# Mutating a minibinder against phage lambda head decoration protein D

The starting design is a 65-residue minibinder that lays a strand and a helix against bacteriophage lambda head decoration protein D, from Paracoccaceae. All structures and binding changes described here are computational predictions, not experimental observations.

Target sequence, possibly one domain of the protein: MALKQSNMAQLRETTPSGYVSGARMVGIATYTVAQAFTAASDKLELAVLPADARLVSAELIGVGVGAITATMGLMSGEVGASDNARTVGNQLLAAVSINDTAAKATTLACLNIAPSNVHRSIGVTLSGNVAAGSAKKITLVLEYVF

Starting binder: GEQEYLLRVDLEGYSEEQAEEEFERTGERARDAYLSLADGMSMLEAYVEEEDGNYTLYFEFRRRN

This is the structural model for those sequences.
Amino acid sequence: MALKQSNMAQLRETTPSGYVSGARMVGIATYTVAQAFTAASDKLELAVLPADARLVSAELIGVGVGAITATMGLMSGEVGASDNARTVGNQLLAAVSINDTAAKATTLACLNIAPSNVHRSIGVTLSGNVAAGSAKKITLVLEYVF
Amino acid sequence: GEQEYLLRVDLEGYSEEQAEEEFERTGERARDAYLSLADGMSMLEAYVEEEDGNYTLYFEFRRRN
């Protein structure tokens, strides 16, 4: 328990005044399937959970992608890196349908993602191929705070 | 591909000065996070709206091509 007092002193000296940094953020990331998505090889790096952000909700919406399921979670590696070794987790959605519908991660799944001091991508994989089409979209609505 | 990102920030109880500070801070953070997401990602717009003393920040990103 000795660390409790030390942490509080540090927080007081380094914390910005009041609740100014607690603003609620809503991000809407949209991907259009302009080129075919190949389930065996492709991963969608769809949005970024910024450094220090606490995720509150995440909802994935598919339009025109067909009878497939989506898996969504944190991506390994740096945001935007072209590295085939990057993986997509399943912390938020594990093989759920987005066939002209929305799939929302549980609040518990969102809150189980601890804040990090680095930016982390949120990625999606699909259970099946999606042929190219300008009306085919995958959208992620994120809510987070600092 | 074709990627778009819209960030909306609702600032409850902020003064005008606090909203300006948050606009700059969140804008820097958003650019840092999203310009790397895909080759050709750029910020199209960044602006502040005010309604009845409440501020809302908007940042819009789009992948060119």
């Amino acid at each position: 328990m000795a660390l409790k007092q030390s942490n509080m002193a540090q927080l007081r000296e380094t914390t910005p005044s009041g609740y100014v940094s607690g603003a609620r953020m809503v991000g809407i990331a949209t991907y259009t399937v302009a080129q075919a998505f190949t389930a065996a090889s492709d991963k969608l790096e769809l949005a970024v959970l910024p450094a220090d952000a606490r995720l509150v909700s995440a909802e994935l919406i598919g339009v025109g992608v067909g009878a497939i399921t989506a898996t969504m979670g944190l991506m390994s590696g740096e945001v935007g890196a072209s590295d085939n070794a990057r993986t997509v987790g399943n912390q938020l959605l594990a093989a759920v349908s987005i066939n002209d519908t929305a799939a929302k991660a549980t609040t518990l799944a969102c809150l189980n993602i601890a804040p990090s001091n680095v930016h982390r991508s949120i990625g999606v994989t699909l259970s099946g191929n999606v042929a190219a089409g300008s009306a085919k979209k995958i959208t992620l609505v994120l809510e987070y705070v600092f | 591909g074709e990627q778009e990102y819209l960030l909306r920030v609702d600032l409850e109880g902020y003064s005008e000065e606090q909203a300006e500070e948050e606009f700059e801070r969140t804008g820097e953070r958003a650019r840092d996070a999203y310009l790397s997401l895909a080759d050709g990602m750029s910020m199209l717009e960044a602006y502040v709206e005010e309604e009845d003393g409440n501020y809302t920040l908007y940042f819009e990103f789009r992948r060119r091509n």

The binder's first strand pairs with a target strand, its Glu2, Glu4, Leu6, Arg8 and Asp10 making backbone hydrogen bonds to target Thr32, Thr30, Ile28, Val26 and Arg24, respectively. Along the binder's helix, Arg29 rests on target Phe146 and Asp32 hydrogen-bonds to target His119, while Ala33, Tyr34 and Leu37 cover a patch around target Val48. Each variant is made from, and compared with, the best design so far, the incumbent.

## Y5L, L7F and Y14F

What follows from changing two first-strand side chains and removing a loop hydroxyl? The variant ranks far lower. In the incumbent, binder Tyr5 lies across target Gly27, Ile28 and Ala29, Leu7 grazes the same strand, and Tyr14 meets target Val20. The variant cannot be placed reliably, so the harm cannot be traced to any one contact.

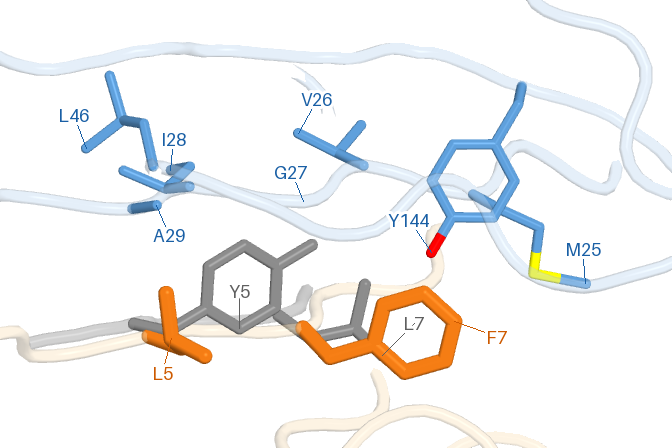
Y5L and L7F, with old side chains in gray, new ones in orange, and target residues including Gly27, Ala29 and Tyr144 in blue. Throughout, dashed lines are the polar contacts of just the one model drawn; only those that persist from model to model count as bonds in the text.

## L7T

Can threonine stand in for leucine in the first strand? L7T is predicted to bind worse. Binder Leu7 only brushes target Met25, Val26, Gly27 and Tyr144, yet no dependable pose emerges with the smaller, more polar threonine. Leucine's hydrophobic bulk may support the strand more than these light contacts suggest.

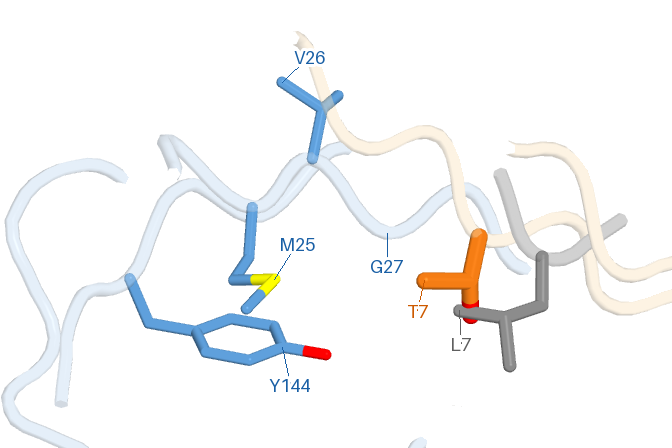
L7T beside target Met25, Val26, Gly27 and Tyr144.

## E4P and R8E

How does the first strand take a proline and a charge reversal? The modelled interaction gets much weaker. Binder Glu4 and Arg8 pair through their backbones with target Thr30 and Val26, whereas the variant has no trustworthy placement. Proline lacks an amide hydrogen and plausibly disrupts the pairing, though R8E may share the blame.

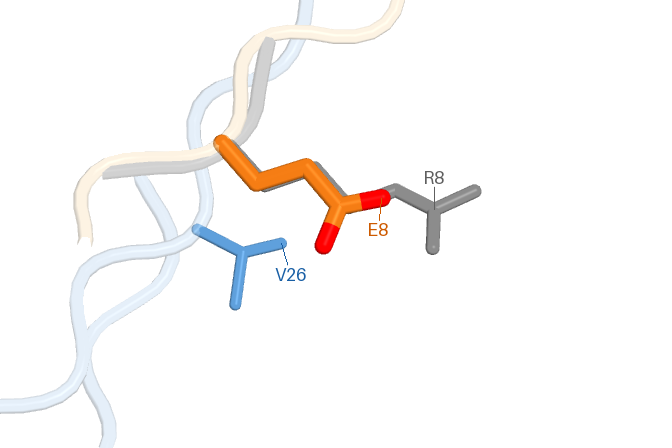
R8E near target Val26, with the variant overlaid on the earlier pose.

## L6A

Does trimming binder Leu6 to alanine matter? The variant ranks about the same, and the incumbent stays. Alanine gives up side-chain packing against target Ile28 but keeps the backbone hydrogen bond to it, suggesting that the backbone does the main work here.

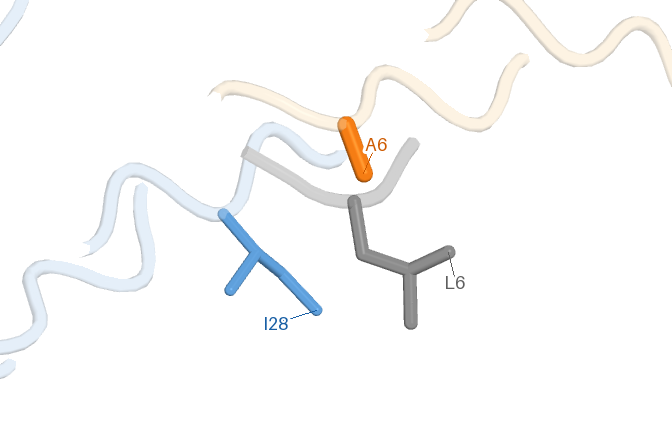
L6A next to target Ile28.

## T26S, L37M and V48A

What do two helix mutations and a smaller second-strand residue do? This variant is a better predicted binder and becomes the incumbent. Binder Met37 keeps leucine's contacts with target Glu45 and Val79 and also reaches Leu46, Ala47 and Val48. Binder Ser26 skims target Met25 as threonine did, and binder position 48 has no lasting contact before or after. A long, flexible methionine fitting the largely nonpolar patch is the likeliest explanation, but it is not tested alone.

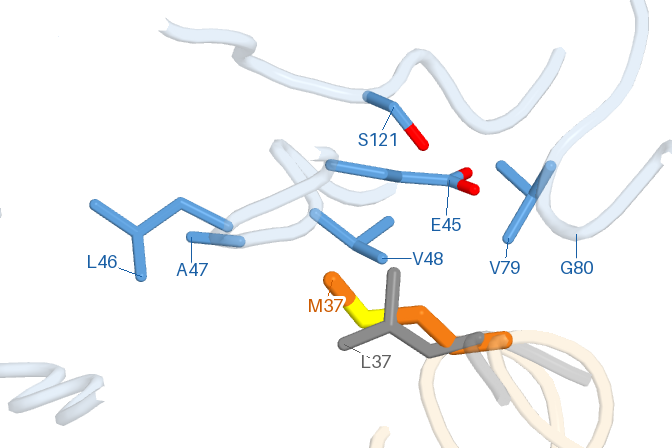
L37M among target Glu45, Leu46, Ala47, Val48 and Val79.

## E2K, Y14W and E22Y

What if a charge reversal accompanies two bulky aromatics? The combination is expected to hurt badly. In the incumbent, binder Glu2 pairs with target Thr32, loop residue Tyr14 hydrogen-bonds to the backbone of target Ser21, and helix residue Glu22 grazes target Met25. Tryptophan lacks tyrosine's hydroxyl, which could cost the loop its bond, but the variant yields no reliable pose to confirm this.

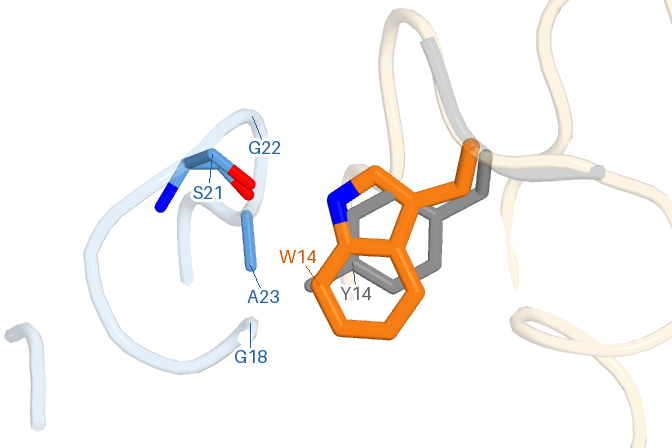
Y14W near target Ser21, Gly22 and Ala23, with the variant overlaid on the earlier pose.

## E4L and A33L

How does a new leucine in both strand and helix fare? The variant is predicted to bind much worse. Binder Leu4 retains the backbone bond to target Thr30, and Leu33 adds target Pro50 to alanine's contacts with Val48 and His119. However, binder Asp32 loses its bond to His119, and binder Tyr34 loses both its bond and its packing with Val48. Leucine may wedge the helix away, a cost that binder Arg8's new contact with target Val26 does not offset.

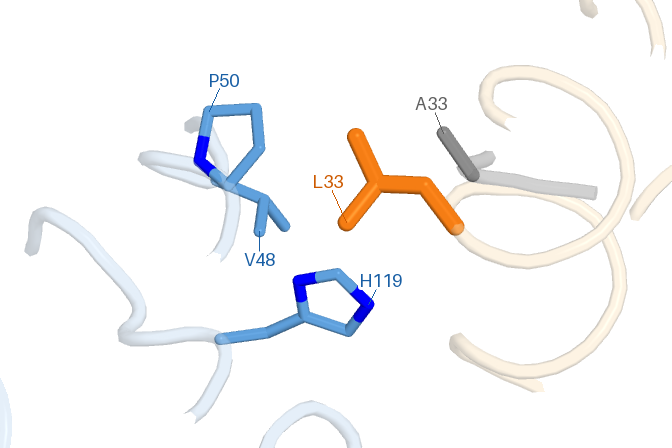
A33L against target Val48, Pro50 and His119.

## L35F

What happens when binder Leu35, in the helix, becomes phenylalanine? L35F ranks higher and is carried forward. Neither side chain touches the target consistently. Elsewhere, binder Glu20 gains a salt bridge to target Arg12, while Tyr34 loses its bond to target Val48 and Met37 its contact with target Leu46. The benefit appears indirect, perhaps through the ring altering the binder's own packing.

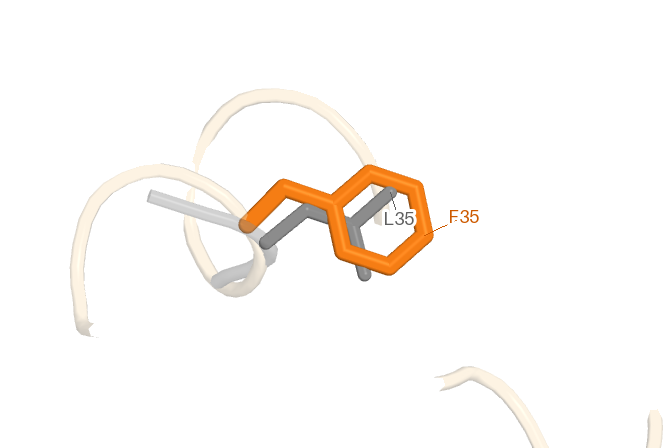
L35F, with the old binder overlaid on the new pose and no target residue close enough to draw.

## E45D and R63K

Do charge-preserving swaps in the second and third strands make a difference? The modelled interaction gets stronger, and both join the incumbent. Binder position 45 stays off the interface, Lys63 drops arginine's faint contact with target Glu45, and the salt bridge from binder Glu20 to target Arg12 disappears. The contacts do not explain this gain.

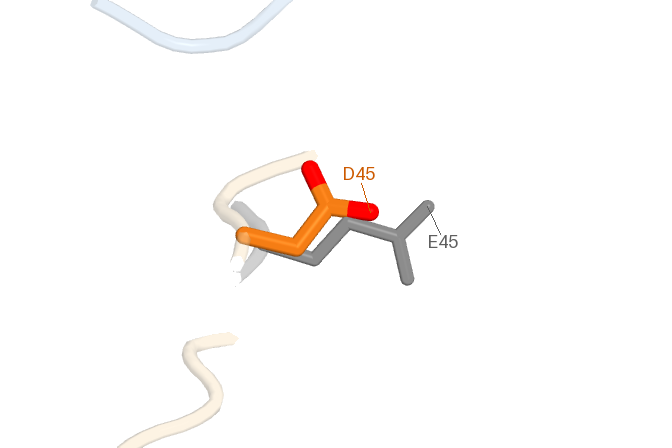
E45D on the binder, with no target residue close enough to draw.

## L7N, A33Y and M37L

What comes of a polar strand residue, a helix tyrosine and a return to Leu37? The result is a far poorer predicted binder. Its placement is uncertain, but in the incumbent Ala33 nestles against target Val48, Pro50 and His119, where tyrosine may not fit. The variant also makes binder position 7 polar again and gives up Met37, so all three mutations are suspects.

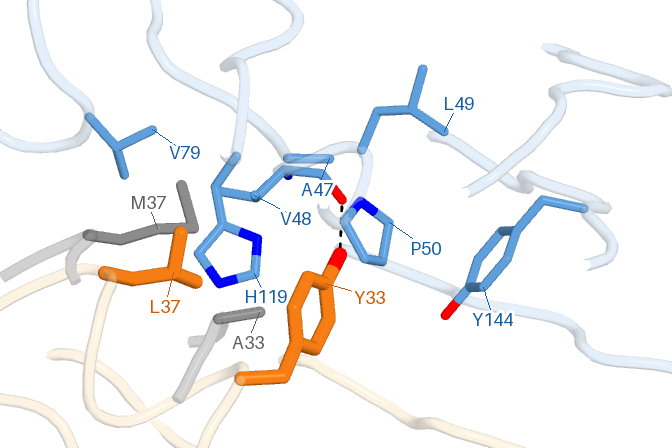
M37L and A33Y near target Ala47, Val48, Pro50, Val79 and His119.

## L6Q and R8D

Are glutamine and aspartate suited to the first strand? This pair ranks far lower. Both backbone bonds survive, but the binder's side-chain packing against target Ile28 and Val26 is gone, and the helix contacts rearrange. Relieving the like-charge approach of binder Arg8 to target Arg24 evidently does not compensate. Since L6A sheds the Ile28 packing harmlessly, suspicion leans toward R8D, although glutamine could carry its own penalty.

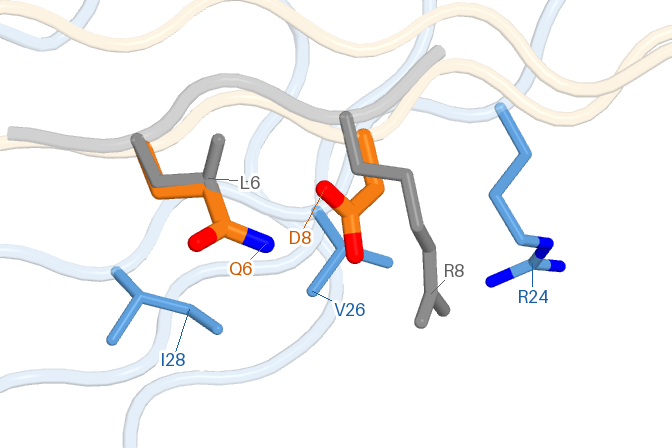
R8D and L6Q opposite target Arg24, Val26 and Ile28.

## Q18E, D32E and M37L

How much can three conservative helix mutations change? Together they are expected to hurt greatly. Binder Glu18 settles against target Val20, but Glu32 loses aspartate's hydrogen bond to target His119, and Leu37 fails to reach target Ala47. Side-chain length seems to matter here, though the two losses cannot be weighed separately.

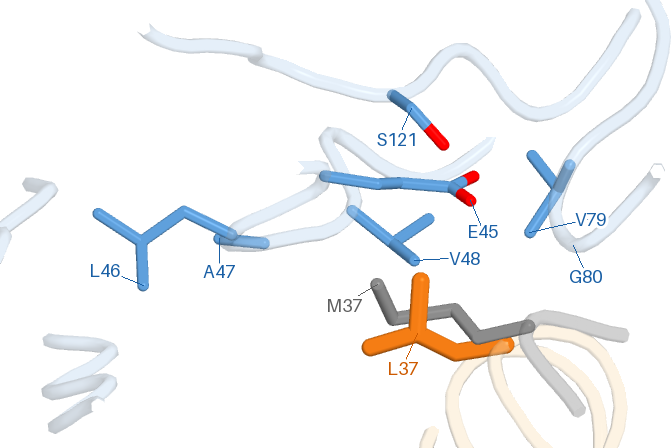
M37L among target Glu45, Ala47, Val48 and Val79.

## R8Y, F23Y and Y55D

What results from adding two tyrosines and removing another? Predicted binding is much worse. The incumbent sets Arg8 against target Val26, helix residue Phe23 against target Gln5 and Met8, and third-strand Tyr55 against target Arg12. A buried hydroxyl at 23 or a missing ring at 55 could be costly, as could losing arginine, but there is no credible pose to decide among them.

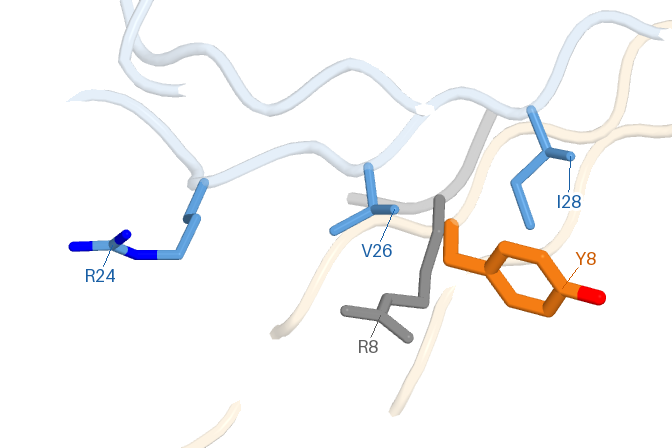
R8Y beside target Arg24, Val26 and Ile28.

## D32E and F35L

What if the helix takes a longer acid and reverts to Leu35? The modelled interaction becomes far weaker. Binder Glu32 leans on target His119 without hydrogen-bonding to it. The binder moves, rearranging its Tyr5 contacts and parting Arg8 from target Val26 and Ala33 from target Pro50. Because F35L undoes an earlier gain, D32E cannot take all the blame.

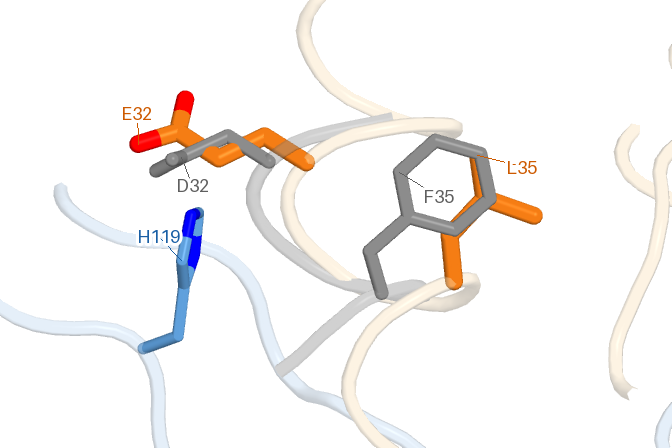
D32E and F35L, shown with target His119.

## E12I, A19K and D32H

How do a loop isoleucine and a helix lysine and histidine fare? The variant ranks much lower. Binder Ile12 and Lys19 lose their predecessors' light contacts with target Val20, Ser21 and Met8. His32 still hydrogen-bonds to target His119, but the binder repositions and its Ala33 leaves target Val48. Keeping that bond is apparently not sufficient.

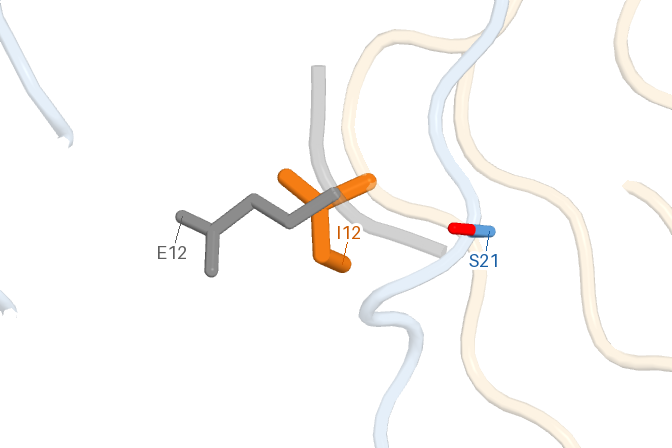
E12I near target Ser21.

## R29E

What does reversing a single helix charge do? R29E is predicted to bind far worse. Binder Arg29 lies against target Phe146, whereas glutamate merely skims target Pro50, Ala51 and His119. The binder also shifts, losing the contacts of Arg8 with target Val26 and Ala33 with Pro50. Arginine's long, cationic side chain suits an aromatic ring and probably helps anchor the helix.

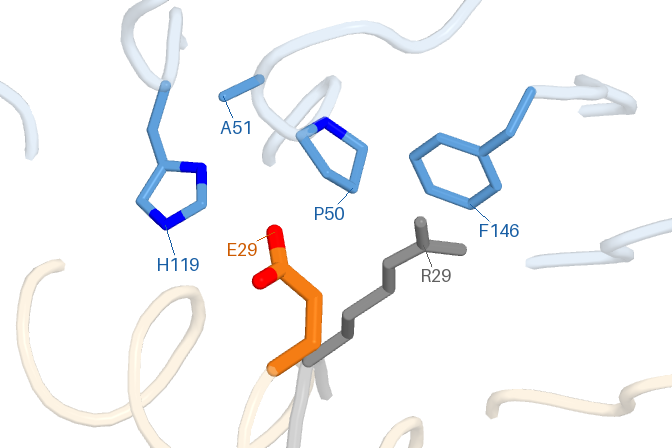
R29E with target Pro50, Ala51, His119 and Phe146.

## D10Y, A19M and A46M

Do three larger side chains alter the ranking? It is essentially unchanged, so the incumbent stays. Binder Tyr10 keeps the backbone bond to target Arg24 but trades aspartate's salt bridge and packing there for contact with target Val26, which binder Arg8 relinquishes. The methionines, in the helix and second strand, lose faint contacts with target Met8 and Leu3. The salt bridge looks replaceable, although opposing effects may cancel.

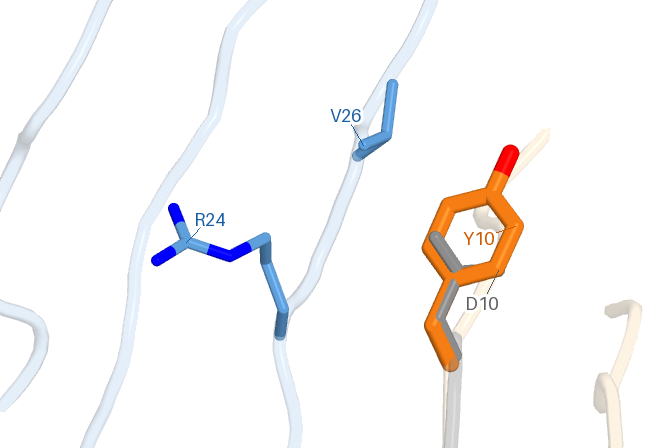
D10Y beside target Arg24 and Val26.

## The resulting design and the target's preferences

The best design overall carries T26S, L35F, L37M, E45D, V48A and R63K, and is predicted to bind far better than the start, with a confidently modelled interface.

Its sequence: GEQEYLLRVDLEGYSEEQAEEEFERSGERARDAYFSMADGMSMLDAYAEEEDGNYTLYFEFRKRN

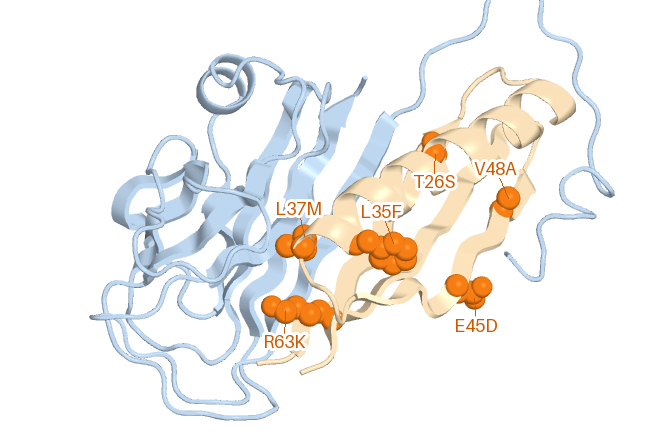
The whole final complex, with the target pale blue, the binder pale orange and side chains that differ from the start as orange spheres.

The predictions favor a binder strand whose even positions from 2 to 10 pair with the target backbone from Thr32 to Arg24. Position 6 tolerates alanine and position 10 appears to accept tyrosine, but leucine at 7 and arginine at 8 are best kept. Proline in this strand and polar residues at 7 look risky.

On the helix, they favor Arg29 against target Phe146 and, apparently indirectly, Phe35. Evidence from combined mutations also supports a short acid at 32 for target His119, a small alanine at 33, and a flexible methionine at 37 for the patch around target Ala47, Val48 and Val79. Asp45 and Lys63 are favored as a pair, for unclear reasons. The helix changes to avoid are glutamate at 29 and, less certainly, replacing Asp32, adding bulk at 33 or returning to leucine at 37.